Designing a nanobody against a DUF1883 domain-containing protein

The target is a DUF1883 domain-containing protein from Pseudomonadota, possibly a single domain of it. Its binding site spans strands and loops, mixing aromatic and aliphatic side chains with charged ones.

Target sequence: MKFLHTREHLEEGDVVVVQCSHQCNVRLTTDTNFSRFKQGGRHEYFGGFYKMLPARIAAPSTGYWNITIDIGGGSATITHSINIIRNS

Starting nanobody (VHH): QVQLQESGGGLVQPGSSLRLSCAASGFNFNVYAMHWVRQAPGKGPEWVSSISGFGDQINYATSVKGRFSISRDNPSKTLYLQMNSLRPEDSAVYYCARARGGYYGPGGGGFEYRGQGTQVTVSS

Folding the sequences together gives this model.
């Protein structure tokens, strides 16, 4: 499945803000769960499908997080931005 | 440990309103999407509504849209469901739920935690 991805160090209190041209899935995953996501397996994540943008997701804990954006397997061209509001 | 406790149910007449509350403890409430799920006797669980951690993404099942309103108060770690224009088919035990991994939206992959529920009975 095609998806957009960036890996960022987040601290508790940071907020991930995702703008997207389409309603989309936005997920935050640990490295372990990102590997499961890439393999098409069951995985845990924060976020989900966002009907209203921007999507805002609070960092669940301090550490590295994988931010992914997808539209569920379509081929549409999407535009996006990811912005991180640090320390609230 | 994760705890969820629902309250506010009761026996009411059709057309009445009720407000359900869910007190959460034992986890970082504001990072999780929360859900209301209901279960009538002899039926499987029915998803009712979801709200994102920030409260800015809200979804409703078609059967309740326009009548029910979900909200949350993150400082008090409390989830709410305002139920207006109640119908007999709304009768059920209502549960608040935290989805595995903080799911947002309908039909998540099962609910990891839910409370004991609060009974809502709508009858004439």
């Amino acid at each position: 499945m095609k998806f957009l991805h960036t890996r960022e160090h987040l601290e508790e209190g940071d907020v991930v803000v995702v703008q997207c041209s389409h309603q989309c899935n936005v997920r935050l995953t640990t490295d372990t769960n990102f590997s499961r996501f890439k393999q098409g397996g069951r995985h845990e994540y924060f976020g989900g499908f966002y009907k209203m943008l921007p999507a805002r997701i609070a960092a669940p804990s301090t550490g590295y997080w994988n931010i992914t954006i997808d539209i569920g397997g379509g081929s549409a061209t999407i535009t996006h931005s990811i912005n991180i509001i640090r320390n609230s | 440990q994760v705890q969820l406790q629902e309250s506010g149910g009761g026996l009411v007449q059709p057309g009445s309103s009720l407000r359900l509350s869910c007190a959460a403890s034992g986890f970082n409430f504001n990072v999780y999407a929360m859900h209301w799920v209901r279960q009538a006797p002899g039926k499987g669980p029915e998803w009712v509504s979801s709200i994102s951690g920030f409260g800015d993404q809200i979804n409703y099942a078609t059967s309740v849209k326009g009548r029910f309103s979900i909200s949350r108060d993150n400082p008090s770690k409390t989830l709410y469901l305002q139920m207006n224009s109640l119908r007999p088919e709304d009768s059920a035990v209502y549960y608040c739920a935290r989805a595995r991994g903080g799911y947002y939206g309908p039909g998540g992959g099962g609910f990891e935690y839910r409370g004991q529920g609060t009974q809502v009975t709508v009858s004439s």

Numbering is sequential along each chain rather than by an antibody scheme, and residues are the binder's unless marked as the target's. All structures and outcomes here come from computation, not laboratory measurement.

Initially, the binder's CDR1 loop rests on target Phe46, CDR2 meets target Val15 and residues from Tyr50 to Ala58, and CDR3 follows the target stretch from Glu44 to Phe49. Each variant is built from and compared with the current lead, the best design so far.

1. Q: What do p.Asp56Glu in CDR2 and p.Tyr103Ser in CDR3 do? A: Predicted affinity increases, and both mutations carry forward. Glu56 keeps the salt bridge to target Arg56, and now also lies against it and hydrogen-bonds to its backbone. Ser103 stays against target Tyr45 and adds a main-chain hydrogen bond, perhaps because a smaller side chain lets the backbones approach. Neither mutation can be credited alone.

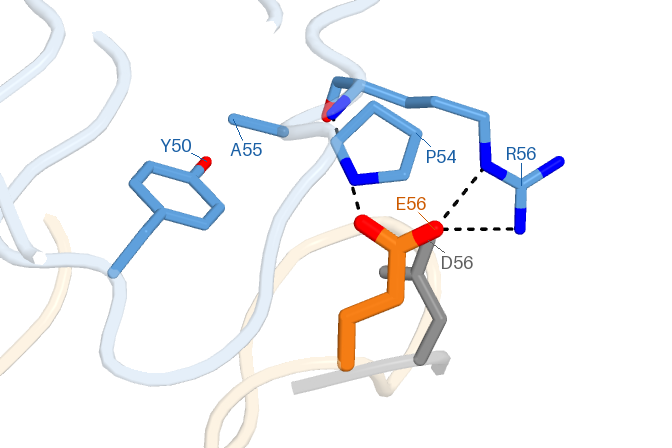
The p.Asp56Glu site, with the old side chain gray, the new one orange and target Tyr50, Pro54, Ala55 and Arg56 blue. Dashes in these pictures mark polar contacts in a single prediction; some don't hold up in repeat predictions, and the text doesn't count them.

2. Q: How do p.Asn30Trp and p.Tyr32Met in CDR1 fare with p.Phe54Gln in CDR2? A: The variant scores far below the current lead and is dropped. Previously, Asn30 grazes target Ala58, Tyr32 rests on target Phe46, and Phe54 covers target Val15, Arg56, Ile57 and Ala58. The variant cannot be placed reliably, so lost aromatic packing is only a plausible cause.

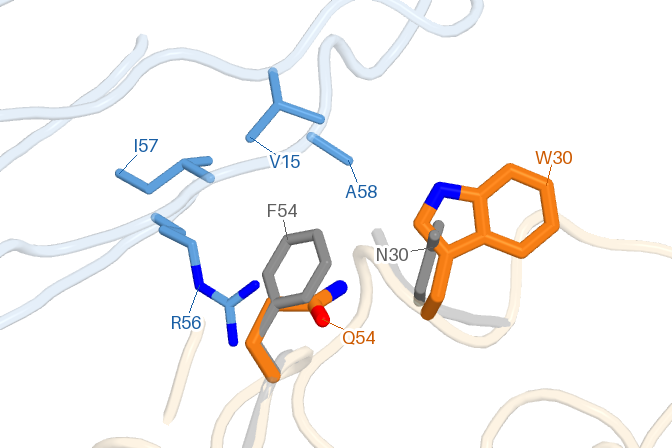
Mutations p.Phe54Gln and p.Asn30Trp, overlaid on the earlier pose, with target Val15, Arg56, Ile57 and Ala58.

3. Q: What follows from p.Tyr104Pro, p.Gly108Asp and p.Gly110Ser in CDR3? A: Predicted affinity decreases, so none is kept. Tyr104 lies along target Gly47 to Phe49, with a main-chain hydrogen bond to target Gly47. Proline only brushes that glycine, and its lack of a backbone NH may explain the missing bond. Asp108 and Ser110 make no lasting contact, while Gln57 loses contacts with target Lys51 and Met52.

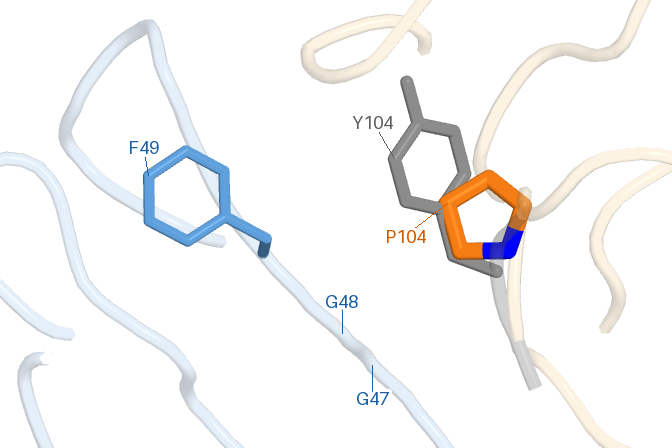
The p.Tyr104Pro site beside target Gly47, Gly48 and Phe49.

4. Q: Does p.Gly108Thr in CDR3 matter? A: It is predicted to be harmless but no improvement, and is not adopted. Gly108 skims target Tyr45, whereas threonine finds no steady partner. Hydrogen bonds from Gln57 to target Met52 and Tyr104 to target Gly47 disappear, so the contacts do not readily explain the even result.

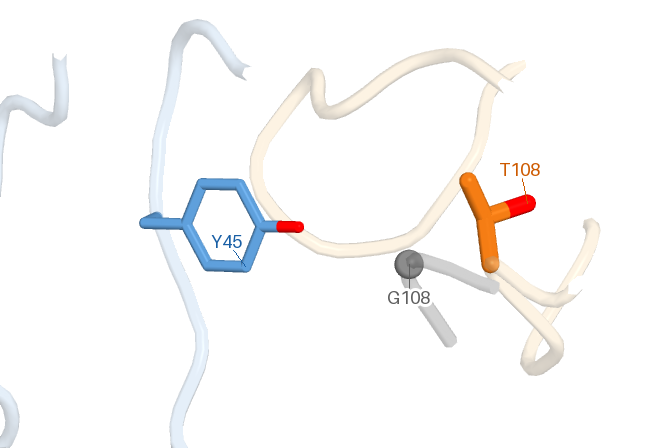
The p.Gly108Thr site with target Tyr45.

5. Q: What about p.Gln57Glu in CDR2 with p.Gly101Pro and p.Tyr104His in CDR3? A: This variant is predicted to bind more tightly and becomes the current lead. Glu57 trades a hydrogen bond to the target Met52 backbone for a salt bridge with target Lys51. Pro101 settles against target Glu44, Tyr45 and Phe46, which glycine hardly reaches. His104 gives up tyrosine's packing against target Phe49, but hydrogen-bonds to the target backbone at Gly47 and Phe49 and meets target Tyr50. Any of these could contribute.

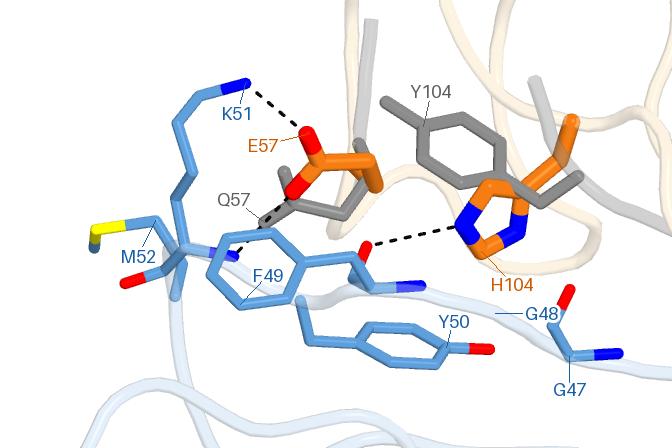
Mutations p.Tyr104His and p.Gln57Glu along target Gly47 to Met52.

6. Q: What happens with p.Asn30Met, p.Glu57Trp and p.Pro101Met, one in each CDR? A: Predicted affinity decreases sharply, and the current lead stands. Met30 reaches target Gly13 and Ala58, but uncharged Trp57 loses target Lys51, retaining only target Tyr50, and Met101 leaves target Tyr45. The binder shifts, breaking hydrogen bonds from Asn59 to target Lys51 and His104 to target Phe49. Added bulk seems a poor substitute for these polar contacts.

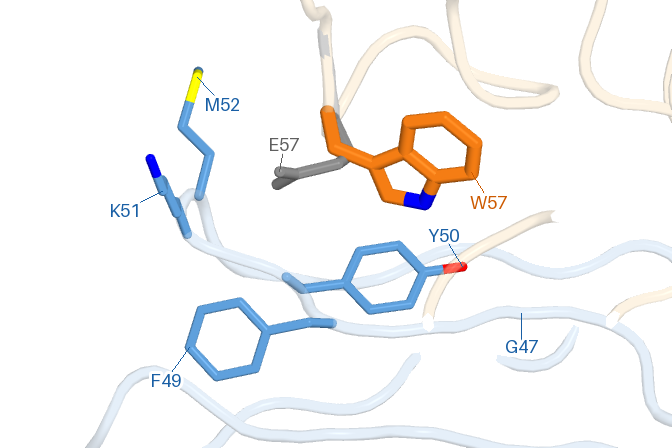
The p.Glu57Trp site with target Phe49, Tyr50, Lys51 and Met52.

7. Q: What does p.Glu56Asp, restoring the original CDR2 residue, do? A: It scores above the current lead and is kept. Aspartate retains the salt bridge to target Arg56, hydrogen-bonds to its backbone and adds contact with target Ala55. The backbones of Phe54 and Ile58 gain hydrogen bonds to target Arg56 and Lys51, respectively, suggesting that the shorter acid seats the loop better. Variant 1's gain may therefore come from Ser103, though the surrounding sequence now differs.

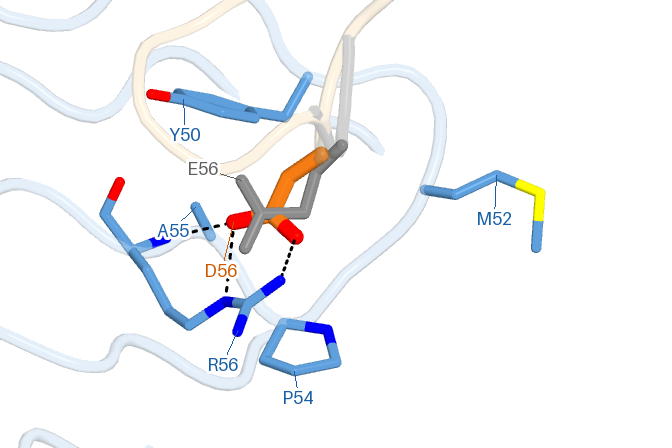
The p.Glu56Asp site with target Tyr50, Ala55 and Arg56.

8. Q: How does p.Val31Asn in CDR1 fare? A: It is predicted to be very harmful and is discarded. Valine nestles among target Phe46, Ala58 and Pro60, while the asparagine variant yields no trustworthy binding arrangement. A polar amide probably sheds water there without finding compensating hydrogen bonds.

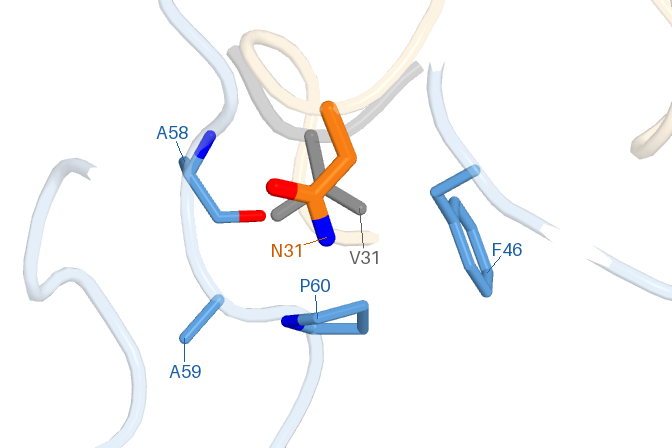
The p.Val31Asn site with target Phe46, Ala58, Ala59 and Pro60.

9. Q: What is the effect of p.Pro101Val in CDR3? A: The variant is predicted to bind more weakly, so proline stays. Valine contacts target Glu44 instead of Phe46. Although Arg100 gains a salt bridge to target Glu44, Gly102 loses its hydrogen bonding to target Tyr45, and Asp56 leaves target Ala55. Proline's rigid ring may hold the neighbouring backbone in a useful shape.

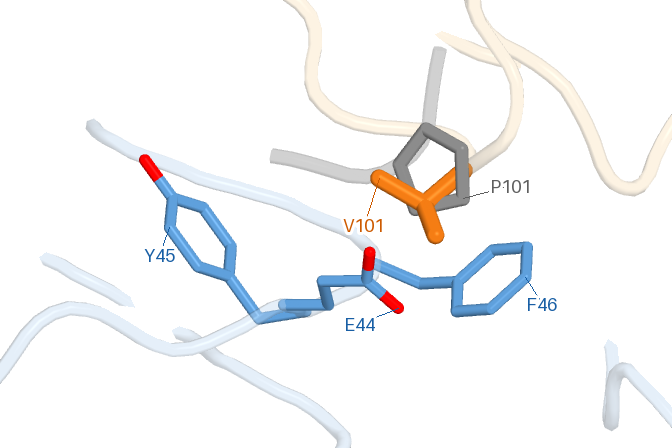
The p.Pro101Val site with target Glu44, Tyr45 and Phe46.

10. Q: What if p.Glu57Gln in CDR2 joins p.Pro101Gly and p.Gly102Asn in CDR3? A: The combination scores far below the current lead and is set aside. Neutral Gln57 hydrogen-bonds to the target backbone but forfeits the salt bridge to target Lys51. Gly101 scarcely reaches target Phe46, and Asn102 loses glycine's hydrogen bonding to target Tyr45. Lost charge pairing and altered loop shape may both matter.

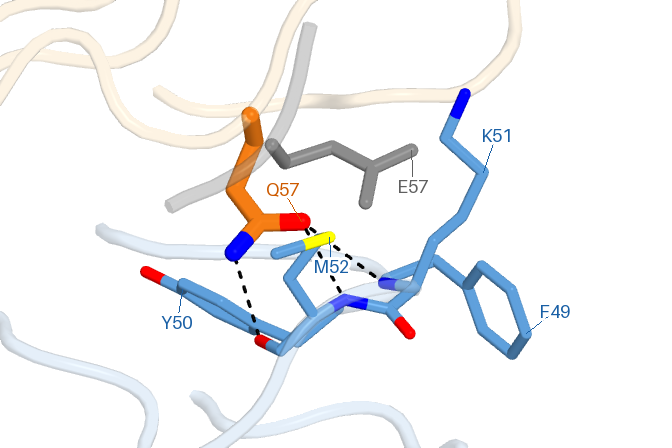
The p.Glu57Gln site along target Phe49 to Met52.

11. Q: What does p.Asn28Lys in CDR1 change? A: Predicted affinity increases, and lysine joins the current lead. Asparagine only grazes target Glu12, whereas lysine lies against it, forms a salt bridge and hydrogen-bonds to the target Pro60 backbone. Its length and positive charge appear to suit this acidic loop.

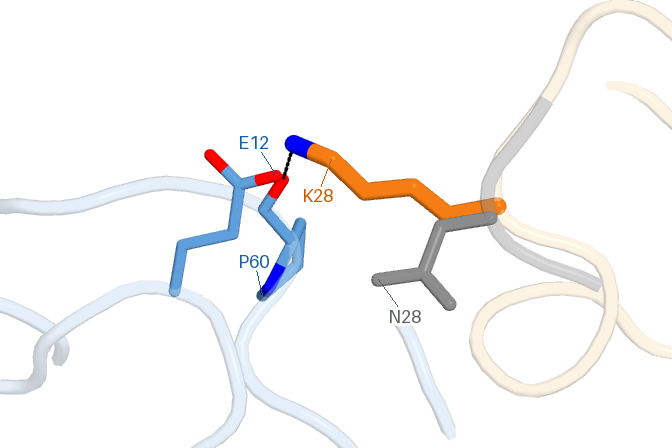
The p.Asn28Lys site with target Glu12 and Pro60.

12. Q: How does p.Phe54Asp in CDR2 turn out? A: Predicted affinity decreases steeply, and phenylalanine stays. Its ring covers target Val15, Arg56, Ile57 and Ala58, and no dependable pose emerges with aspartate. A small acid probably cannot replace that largely nonpolar packing, even beside an arginine.

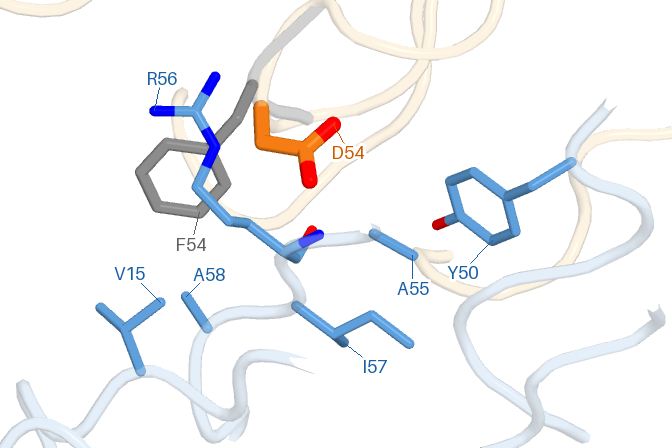
Mutation p.Phe54Asp, overlaid on the earlier pose, with target Val15, Arg56, Ile57 and Ala58.

13. Q: What comes of p.Glu57Trp in CDR2 with p.Pro101Tyr in CDR3? A: The variant is predicted to bind much more weakly and is dropped. Trp57 loses the salt bridge to target Lys51 and only hydrogen-bonds to the target Phe49 backbone. Tyr101 meets target Glu44 rather than Phe46. Lys28 and Asp56 also lose contacts, suggesting that the large rings disturb the wider fit.

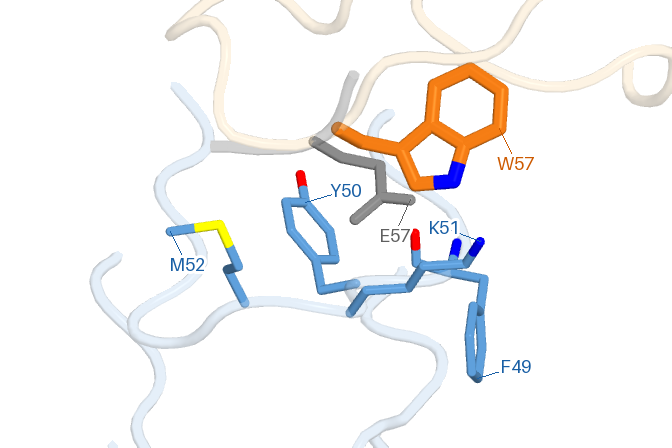
The p.Glu57Trp site along target Phe49 to Met52.

14. Q: What about p.Tyr32Arg in CDR1 with p.Gly102Val in CDR3? A: Together they are predicted to be very harmful, and neither is kept. In the current lead, Tyr32 leans on target Phe46 and Gly102 pairs its backbone with target Tyr45. The variant's placement is too uncertain to interpret. Charge beside the target's ring, or branching near the paired backbones, could be responsible.

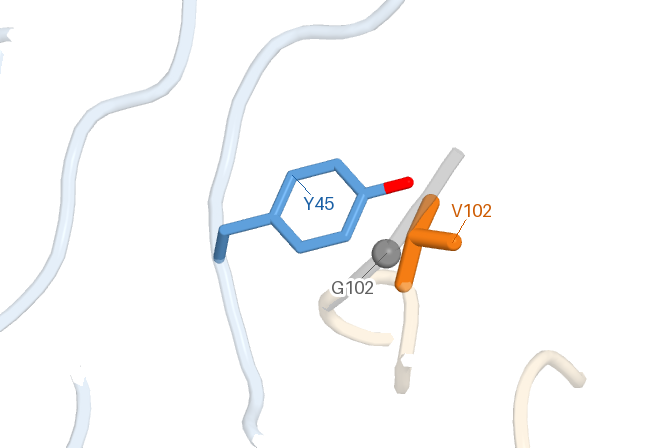
The p.Gly102Val site with target Tyr45.

15. Q: Does p.Ile58Asp in CDR2 make a difference? A: Predicted affinity is about unchanged, and isoleucine remains. Both residues hydrogen-bond to target Lys51 through their own backbone, which probably explains why such different side chains are tolerated.

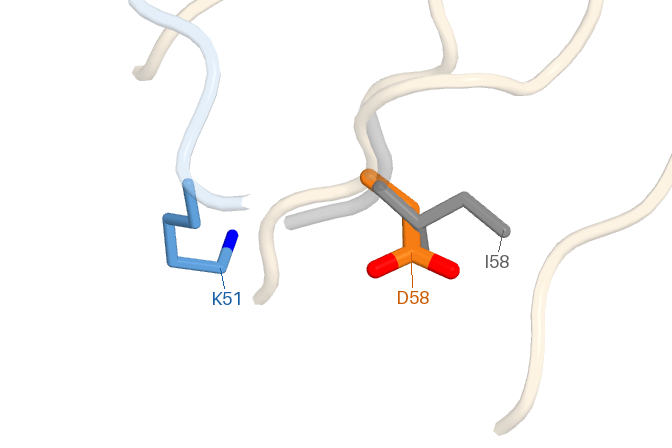
The p.Ile58Asp site with target Lys51.

16. Q: What do p.Asp56Glu and p.Asn59Thr in CDR2 do together? A: They score far below the current lead and are not retained. Glu56 keeps the salt bridge to target Arg56 but leaves target Ala55, while Thr59 loses asparagine's hydrogen bond to target Lys51. Lys28, Ile58 and His104 also lose hydrogen bonds, despite new contacts at Val31 and Glu57. Variant 7 suggests that glutamate bears part of the cost, but threonine is not tested alone.

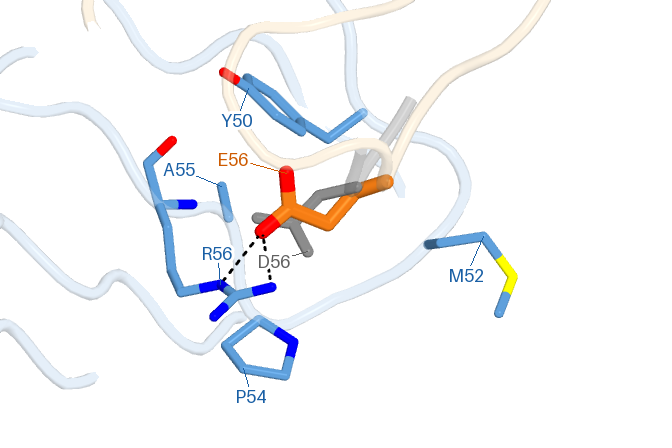
The p.Asp56Glu site with target Tyr50, Ala55 and Arg56.

The best design is variant 11, predicted to bind far more tightly than the start. It carries p.Asn28Lys, p.Gln57Glu, p.Gly101Pro, p.Tyr103Ser and p.Tyr104His, and its interface is modelled with confidence.

Final sequence: QVQLQESGGGLVQPGSSLRLSCAASGFKFNVYAMHWVRQAPGKGPEWVSSISGFGDEINYATSVKGRFSISRDNPSKTLYLQMNSLRPEDSAVYYCARARPGSHGPGGGGFEYRGQGTQVTVSS

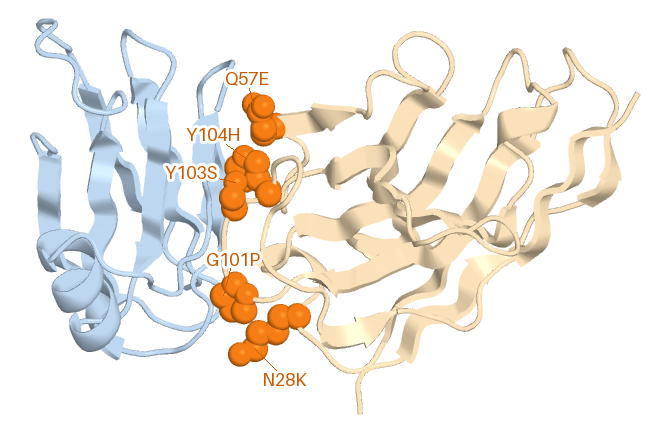
The whole final complex, with the target pale blue, the binder pale orange and side chains that differ from the start as orange spheres.

Against this target, the predictions favor nonpolar anchors surrounded by complementary charges. Single mutations support Val31 against target Phe46 and Pro60, aromatic Phe54 over the patch around target Val15, and rigid Pro101 beside target Phe46. They also favor a long, positive Lys28 for target Glu12 and a short, acidic Asp56 for target Arg56.

Combined mutations give less direct support to acidic Glu57 and polar Asn59 at target Lys51, and aromatic Tyr32 on target Phe46. The same holds for small Gly102 and Ser103 hydrogen-bonding to target Tyr45, and His104 to the nearby target backbone. Positions 58 and 108 tolerate the substitutions tried. The predictions argue against asparagine at 31, small polar or acidic residues at 54, and valine at 101, and more tentatively against bulky replacements at 57 and 101, larger residues at 102, and proline at 104.